# Fitting a minibinder to a bacterial HTH-type transcriptional regulator

The target, a bacterial HTH-type transcriptional regulator: MQLSSTMQTFILHWGEMGSRWGVNRTVAQIHALLYLAGEPLTAETITETLGVARSNVSTSLRELQSWGLVQVSQKLGDRRDYFASQQDVWDIFMTIMEGRKQRELDPTLTTLRNCSVEGKEDSETPAEVQARIDDTLEFLEQLIEWYGQMKSVDRNTLIKLMKLGARVQSLMGK

The starting minibinder, 64 residues long: SPSLSSRELRRRLLAVARFFAQFFFFLSFYAAIEDGGGEEAEEAARSADDLFFSMKDLFERKLQ

Predicted structure:
């Protein structure tokens, strides 16, 4: 598949953004390619287009499927698997965020809740340490509530809220 | 002594900070795309970095 200069720039940038947030660069680049293609691609086409080893492409596609970002289909008379990305950028972002919540955020809450219970049952835990654990837990629970509320707001309202937040920050000198 | 070390708790709180910074970045980047401004995407990245370091500092102070 031929890539325009603009497509190459987008794929490289998406790969670097993914790497910043802890996503394998190759996984992010394959996802960007599938998003831009707008049609299902085989692993062979992805390998040829990006110059990435076939085994790395296969591993990356399995990861993208496990996140729900990529779907597999087959065409009549063709035994090869075809891979396609979600096309709505908002749905992609929310799918990624929900996956990270389940993998990272939810376990941290469980850990802090256990620490809070153990500190109350442990006579050797200083009261000030117990208070710090409980304050941290309460703060995280408030942030998760906020996250749930932001996800429930329609896209246009959320964009307006983001713009208002930026103006408030600017007026406060930061 | 609890089963979770102070070092491991610190790592998990950094992951939480990264989560919210990434969420803020996605929201800001999506707003930039809807308005058609490429330069606003660069500002979204800087804002997300600022949020990450602010939350990291906050969590470190809470663990002191």
């Amino acid at each position: 598949m031929q890539l325009s200069s603009t497509m190459q720039t987008f794929i490289l940038h998406w790969g670097e953004m993914g790497s910043r947030w802890g996503v394998n660069r190759t996984v992010a680049q394959i996802h960007a390619l599938l998003y831009l293609a707008g049609e299902p691609l085989t692993a062979e086409t992805i390998t040829e287009t990006l110059g990435v080893a076939r085994s790395n492409v296969s591993t990356s596609l399995r990861e993208l499927q496990s996140w729900g970002l990529v779907q597999v289909s087959q065409k009549l008379g063709d035994r090869r698997d075809y891979f396609a990305s979600q096309q709505d950028v908002w749905d992609i972002f929310m799918t990624i965020m929900e996956g990270r919540k389940q993998r990272e955020l939810d376990p941290t809450l469980t850990t802090l809740r256990n620490c809070s219970v153990e500190g109350k049952e442990d006579s050797e835990t200083p009261a000030e340490v117990q208070a710090r654990i409980d304050d941290t837990l309460e703060f995280l629970e408030q942030l998760i509530e906020w996250y749930g509320q932001m996800k429930s707001v329609d896209r246009n309202t959320l964009i307006k809220l983001m713009k208002l937040g930026a103006r408030v920050q600017s007026l406060m000198g930061k | 002594s609890p089963s979770l070390s102070s070092r491991e708790l610190r790592r998990r709180l950094l992951a939480v900070a990264r989560f919210f910074a990434q969420f803020f970045f996605f929201l800001s980047f999506y707003a930039a795309i809807e308005d058609g401004g490429g330069e606003e995407a660069e500002e979204a990245a800087r804002s997300a970095d600022d949020l990450f370091f602010s939350m990291k500092d906050l969590f470190e102070r809470k663990l002191q």

The site was a largely helical surface of the target, lined with aromatic residues and methionines and bordered by charged side chains. The binder laid its phenylalanine-rich first helix along it, with help from a second helix. All structures and binding effects here were computed, and none was measured. Each trial made two substitutions in the template, meaning the best design up to that point.

## Along the first helix

Trial 1 changed L to I at position 4 and Y to E at position 30. As a result, predicted affinity was neither gained nor lost. In the binder's opening loop, I4 kept leucine's contact with target T111. On the first helix, E30 gave up the ring's contacts with target V89 and F93 but formed a salt bridge with R155, perhaps an even trade.

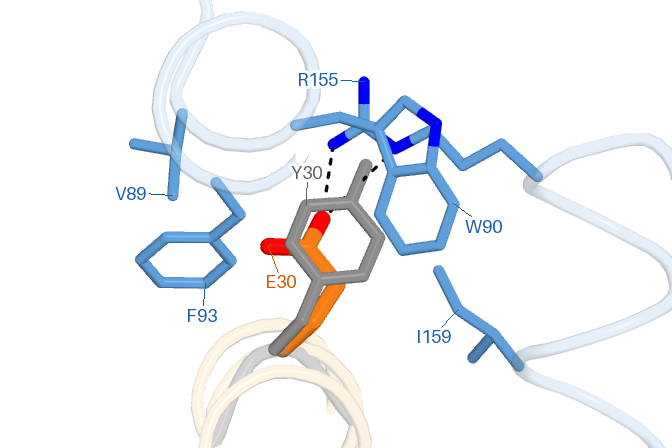
Y to E at position 30, with the old side chain gray, the new one orange, and target V89, W90, F93, R155 and I159 blue. The close-ups each come from a single predicted structure, whose polar contacts are dashed; the text counts only contacts that most of the models share.

Trial 2 changed F to I at position 19 and A to R at position 31. With the template as the baseline, the pair sharply lowered predicted affinity. F19 had lain against target M97, R100, K101, L105 and Y147, and A31 against I159. The variant could not be placed reliably, so either the lost ring or the bulky new charge may have been responsible.

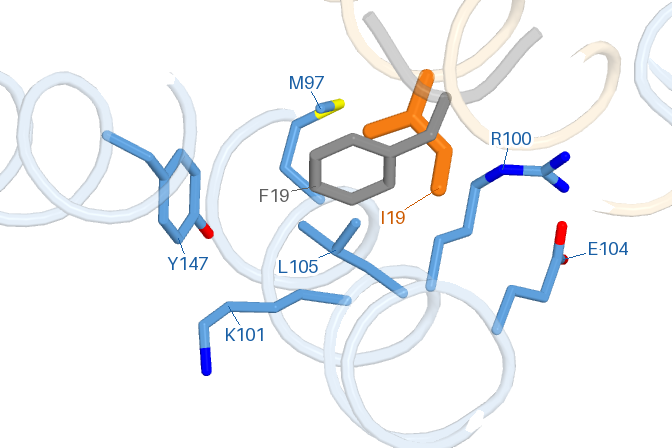
F to I at position 19, with target M97, R100, K101, L105 and Y147.

Trial 3 concerned F to Y at position 24 and S to R at position 28, and modelled binding improved. The ring at 24 moved from target M162 to V168, while R28 settled against M162, which serine had only grazed. Arginine's long hydrocarbon stem plausibly covered the methionine better, though neither substitution was tested alone. Both entered the template.

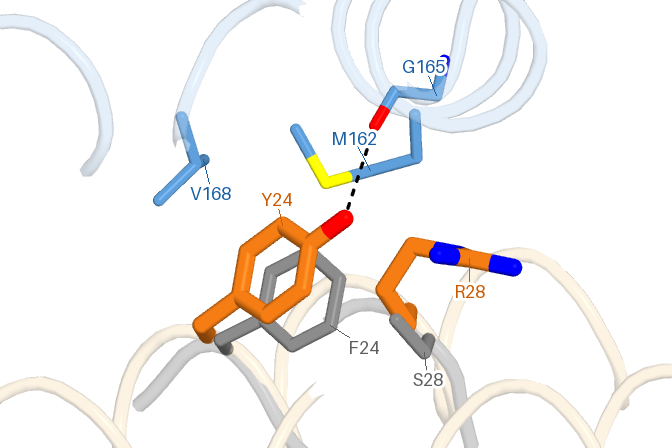
F to Y at position 24 and S to R at position 28, with target M162, G165 and V168.

Trial 4 set R to T at position 12 and F to M at position 23 against the template, and the predicted advantage went to the template by a wide margin. T12 still touched target T108 but lacked arginine's hydrogen bond to T111. M23 stayed among target M97, W146, Y147 and M150 but lost M94 and K151, suggesting that a flexible chain filled this pocket less well than a ring.

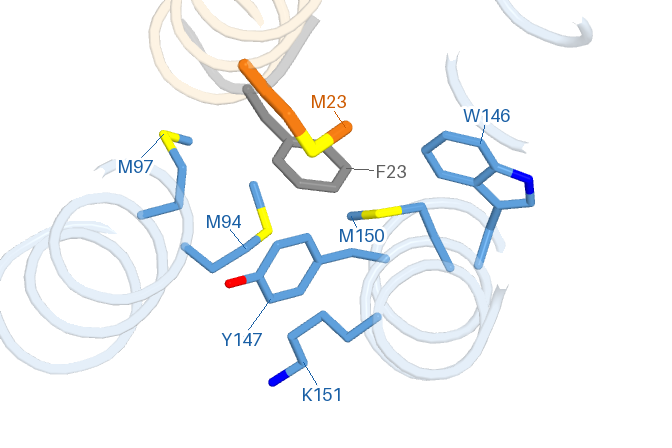
F to M at position 23, with target M94, M97, W146, Y147, M150 and K151.

Trial 5 changed Y to H at position 24 and F to L at position 26. The modelled grip loosened greatly. Y24 had touched target V168, and F26 had rested on F93, I96 and M97. Both replacements offered less hydrophobic surface, a possible cause, but the resulting pose was too uncertain to interpret.

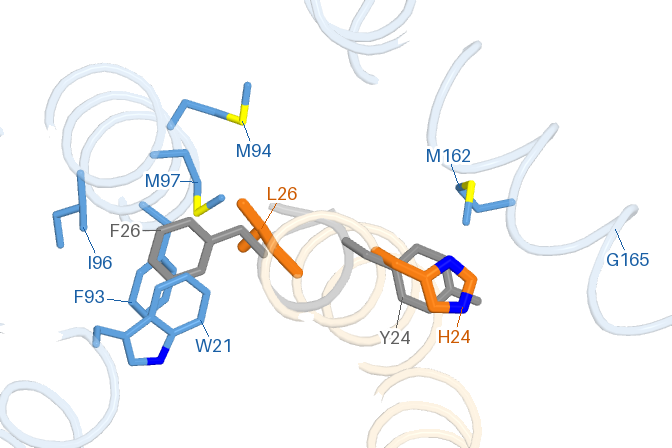
Y to H at position 24 and F to L at position 26, with target F93, I96, M97 and M162.

## The second helix and the rim around target W21

Trial 6 changed A to K at position 48 and L to F at position 51, both on the second helix. This variant was expected to bind far more weakly than the template. A48 had sat against target W21, which lysine only brushed. L51 had met target V168 and M172, whereas F51 found no lasting partner. The larger side chains may not have fitted.

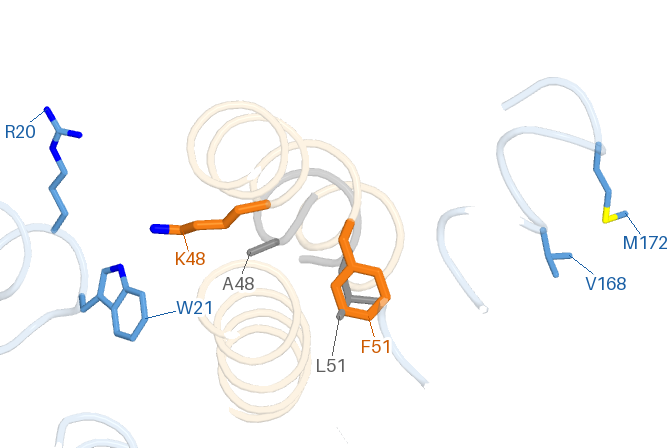
A to K at position 48 and L to F at position 51, with target R20, W21, V168 and M172.

Trial 7 changed Q to D at position 22 and M to I at position 55. As a result, predicted affinity stayed about level. Q22 had touched target W21 and M97 and hydrogen-bonded to R100; the shorter, negative D22 had only a salt bridge to R100. On the second helix, I55 exchanged target M172 for F139 and L143. Gains and losses apparently balanced, and neither substitution was kept.

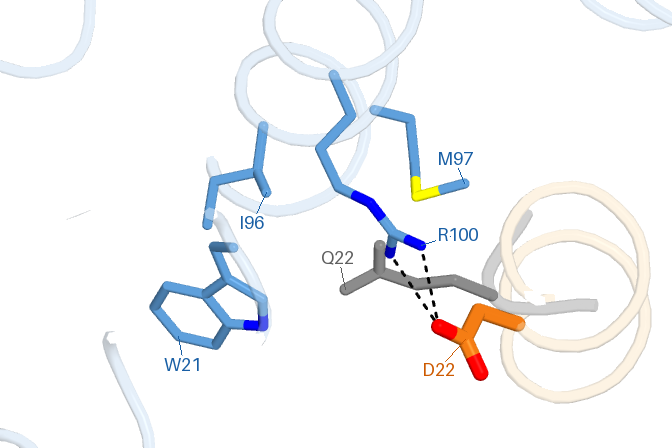
Q to D at position 22, with target W21, M97 and R100.

Trial 8 changed Q to Y at position 22 and M to F at position 55. Relative to the template, predicted affinity fell steeply. No dependable pose emerged to show what replaced glutamine's bond to target R100 or methionine's contact with M172. Since smaller residues had been tolerated at both positions, crowding was a reasonable guess.

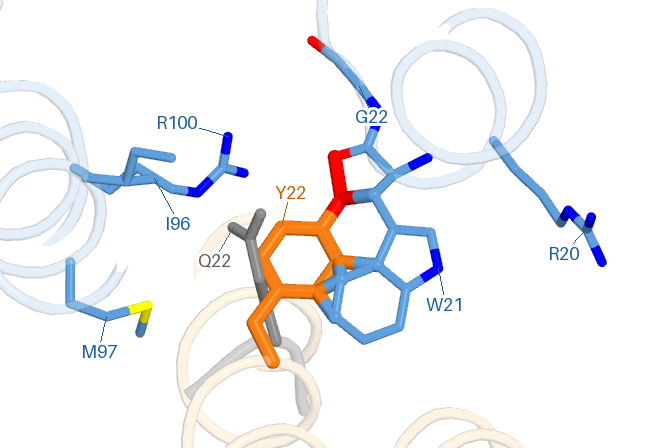
Q to Y at position 22, with target R20, W21, M97 and R100.

Trial 9 concerned A to I at position 21 and L to F at position 51, and computed binding became much worse. The first helix's A21 had nestled against target W21, but I21 held no stable contact, and binder F25 lost W21 too. F51 again lacked leucine's contacts with target V168 and M172. Added bulk at either position could have disturbed the fit.

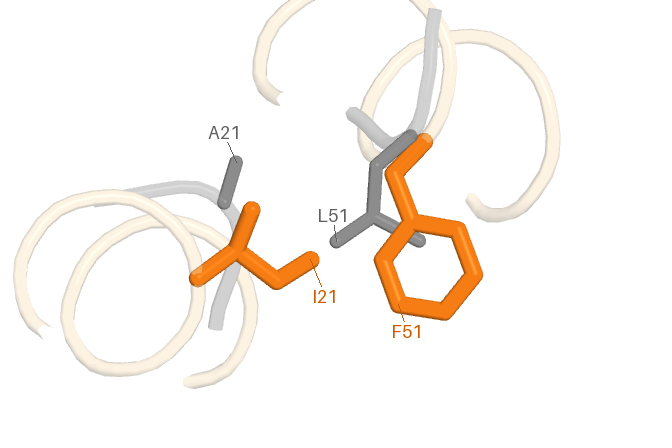
L to F at position 51 and A to I at position 21, with the old binder laid onto the new pose and no target residue near enough to draw.

## Around target F139 and L143

Trial 10 set F to Y at position 20 and A to P at position 31 against the template, which held the predicted advantage. F20 had reached target L105, L143, I144 and W146; Y20 retained only L143. P31 lost alanine's contacts with target I159 and M162. A hydroxyl is costly in a greasy pocket and proline disrupts helices, so either could have contributed.

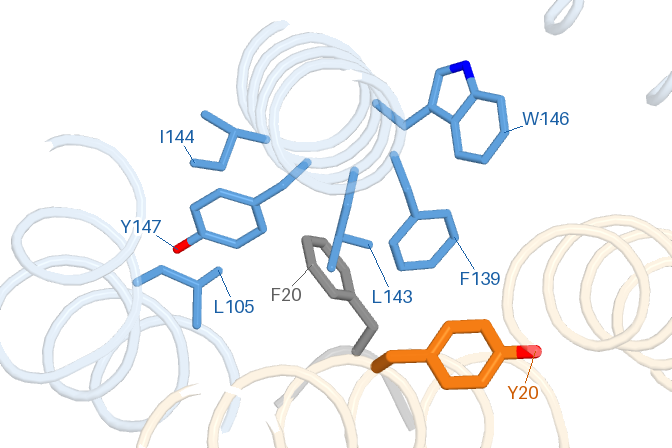
F to Y at position 20, with target L105, L143, I144 and W146.

Trial 11 changed A to R at position 15 and L to T at position 58. The modelled grip tightened, and both substitutions joined the template. Like alanine, R15 on the first helix only skimmed target E104, while T58 on the second preserved the contact with F139. Binder F20 gained target L140 as binder F59 lost it. Attraction between R15 and E104 may have helped, but the contacts offered no clear explanation.

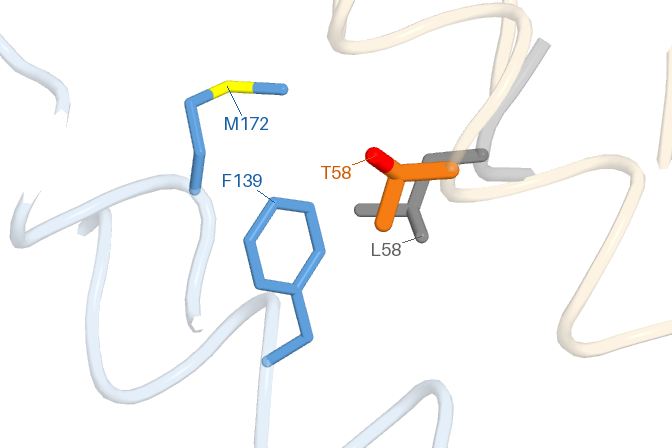
L to T at position 58, with target F139 and M172.

## The opening loop and the edges of the site

Trial 12 changed L to I at position 4 and Q to D at position 22. The variant was expected to bind on par with the template. I4 stayed on target T111. Q22, which in this template touched only target W21, gave way to an aspartate paired with R100. That salt bridge brought no evident net benefit here.

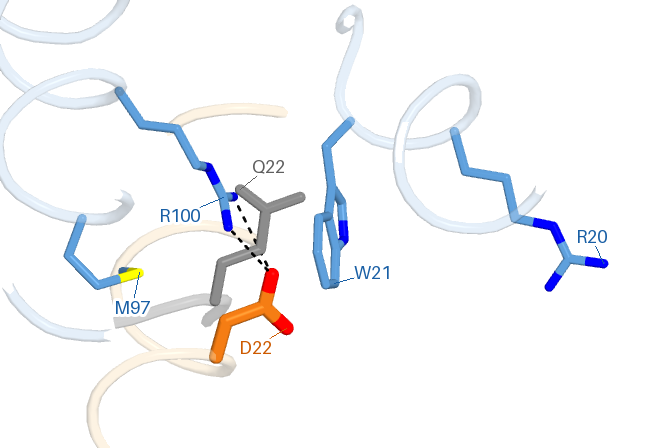
Q to D at position 22, with target R20, W21, M97 and R100.

Trial 13 changed L to I at position 4 and S to L at position 54. As a result, predicted affinity hardly moved. I4 again met target T111. On the second helix, S54 had been at the fringe of target M172, and leucine found no consistent contact, so its extra hydrophobic surface seemed to go unused.

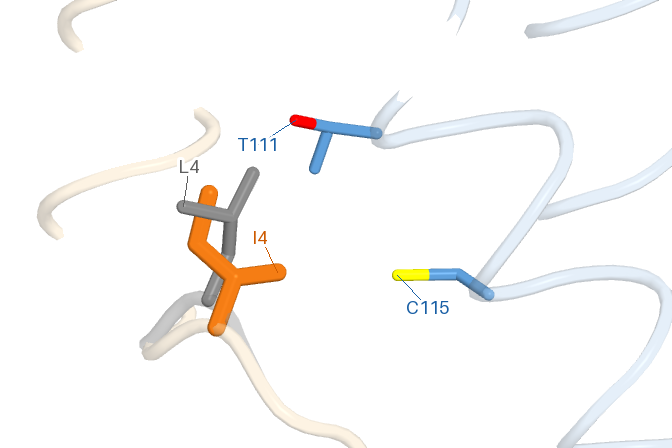
L to I at position 4, with target T111 and C115.

Trial 14 changed R to M at position 28 and F to Y at position 29. The pair kept predicted affinity at the template's baseline. M28 covered target M162 as arginine had, suggesting that a long side chain mattered more there than charge. Y29 retained target F93 and added M17.

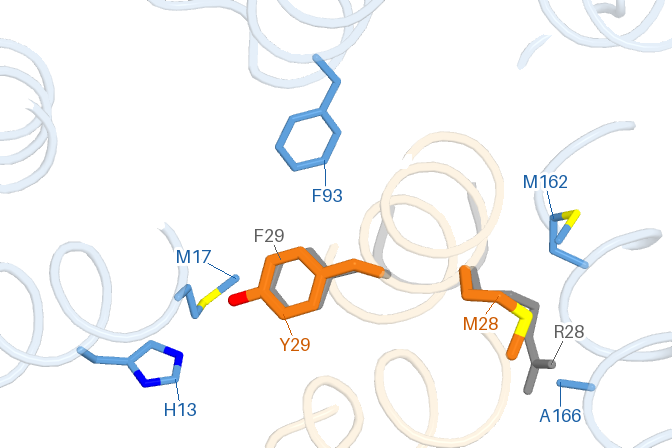
F to Y at position 29 and R to M at position 28, with target M17, F93, M162 and A166.

Trial 15 concerned L to V at position 4 and F to M at position 29, and modelled binding worsened. V4 no longer held target T111, and M29 let go of F93. Valine may have been too short, and methionine may have lacked the flat face that both rings had offered at 29.

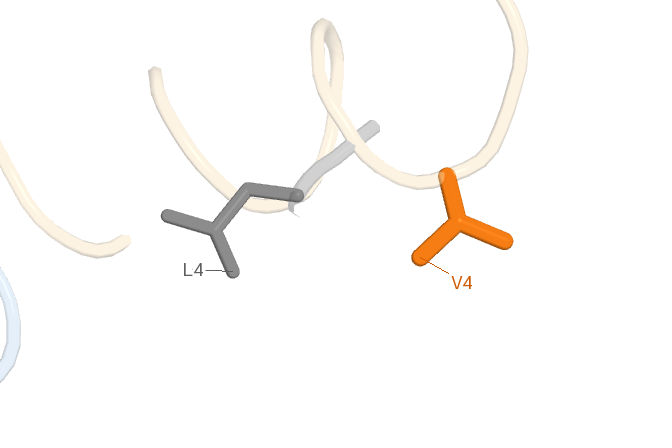
L to V at position 4, with the old binder laid onto the new pose and no target residue near enough to draw.

Trial 16 set L to F at position 4 and F to L at position 25 against the template, and the predicted advantage lay with the template. F4 shifted from target T111 to C115. On the first helix, L25 lost the ring's contacts with target M17 and W21. Either change could have carried the cost.

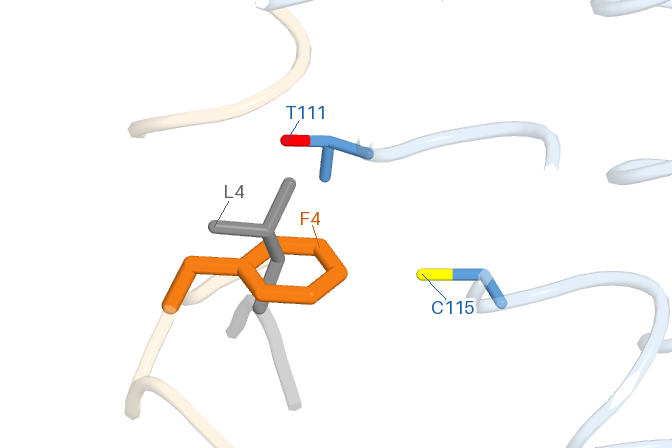
L to F at position 4, with target T111 and C115.

## Contacts across both helices

Trial 17 changed Y to E at position 30 and L to F at position 51. The modelled grip loosened. E30 kept target W90, lost F93 and made a salt bridge with R155, while F51 lost V168. Because E30 had been tolerated in trial 1 and every variant with F51 had fared worse, F51 was the likelier cause, although it was never isolated.

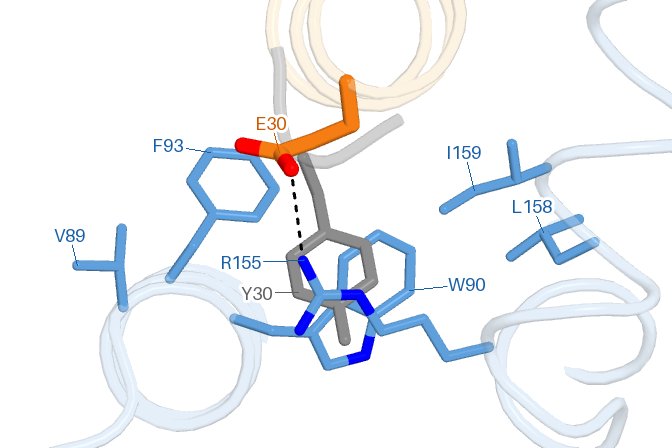
Y to E at position 30, with target W90, F93 and R155.

Trial 18 changed Q to D at position 22 and M to I at position 55. The variant was expected to bind more strongly than the template, and both substitutions were kept. D22 traded target W21 for the salt bridge with R100, and I55 added F139 to methionine's contact with L143. The same pair had tied in trial 7, so its value apparently depended on R15, T58 or both. Neighboring I55 and T58 now shared target F139, which might have accounted for the difference.

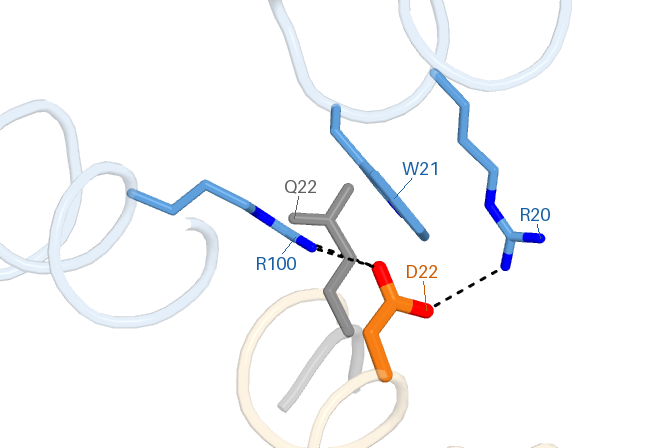
Q to D at position 22, with target R20, W21 and R100.

## The interface as a whole

The best design overall came from trial 18: SPSLSSRELRRRLLRVARFFADFYFFLRFYAAIEDGGGEEAEEAARSADDLFFSIKDTFERKLQ

It carried R15, D22, Y24, R28, I55 and T58. Its modelled interface was confident, and its predicted binding was far better than that of the starting design.

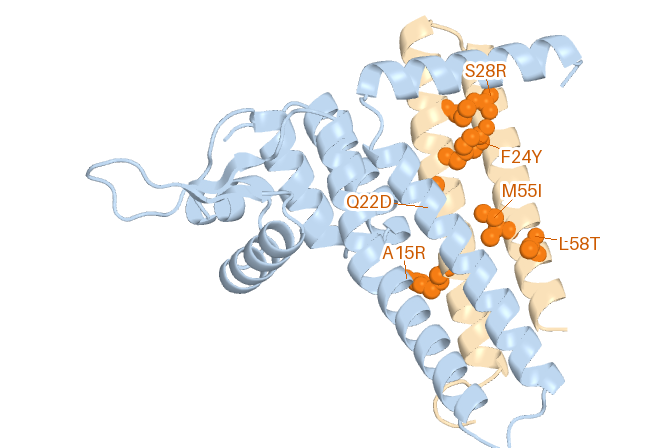
The whole final complex, with the target pale blue, the binder pale orange and the side chains that differ from the start as orange spheres.

The predictions favored an aromatic core on the binder's first helix. F19 lay against target M97, L105 and Y147, F20 against L143 and W146, F23 against M94 and M150, and F26 against W90 and F93. Nearby, the favored designs kept rings at binder positions 24, 25 and 29, a long side chain at 28 over target M162, and leucine or isoleucine at 4. On the second helix, I55, T58 and F59 gathered around target F139.

At the rim, the final model favored complementary polar groups: binder R12 with target T111, R15 with E104, D22 with R100, and E34 and D35 with K163. Since substitutions always came in pairs, the warnings were tentative. The predictions disfavored designs that shrank the core rings, added a hydroxyl at binder position 20, put proline or arginine at 31, introduced rings at 22, 51 or 55, or enlarged the alanines at 21 and 48.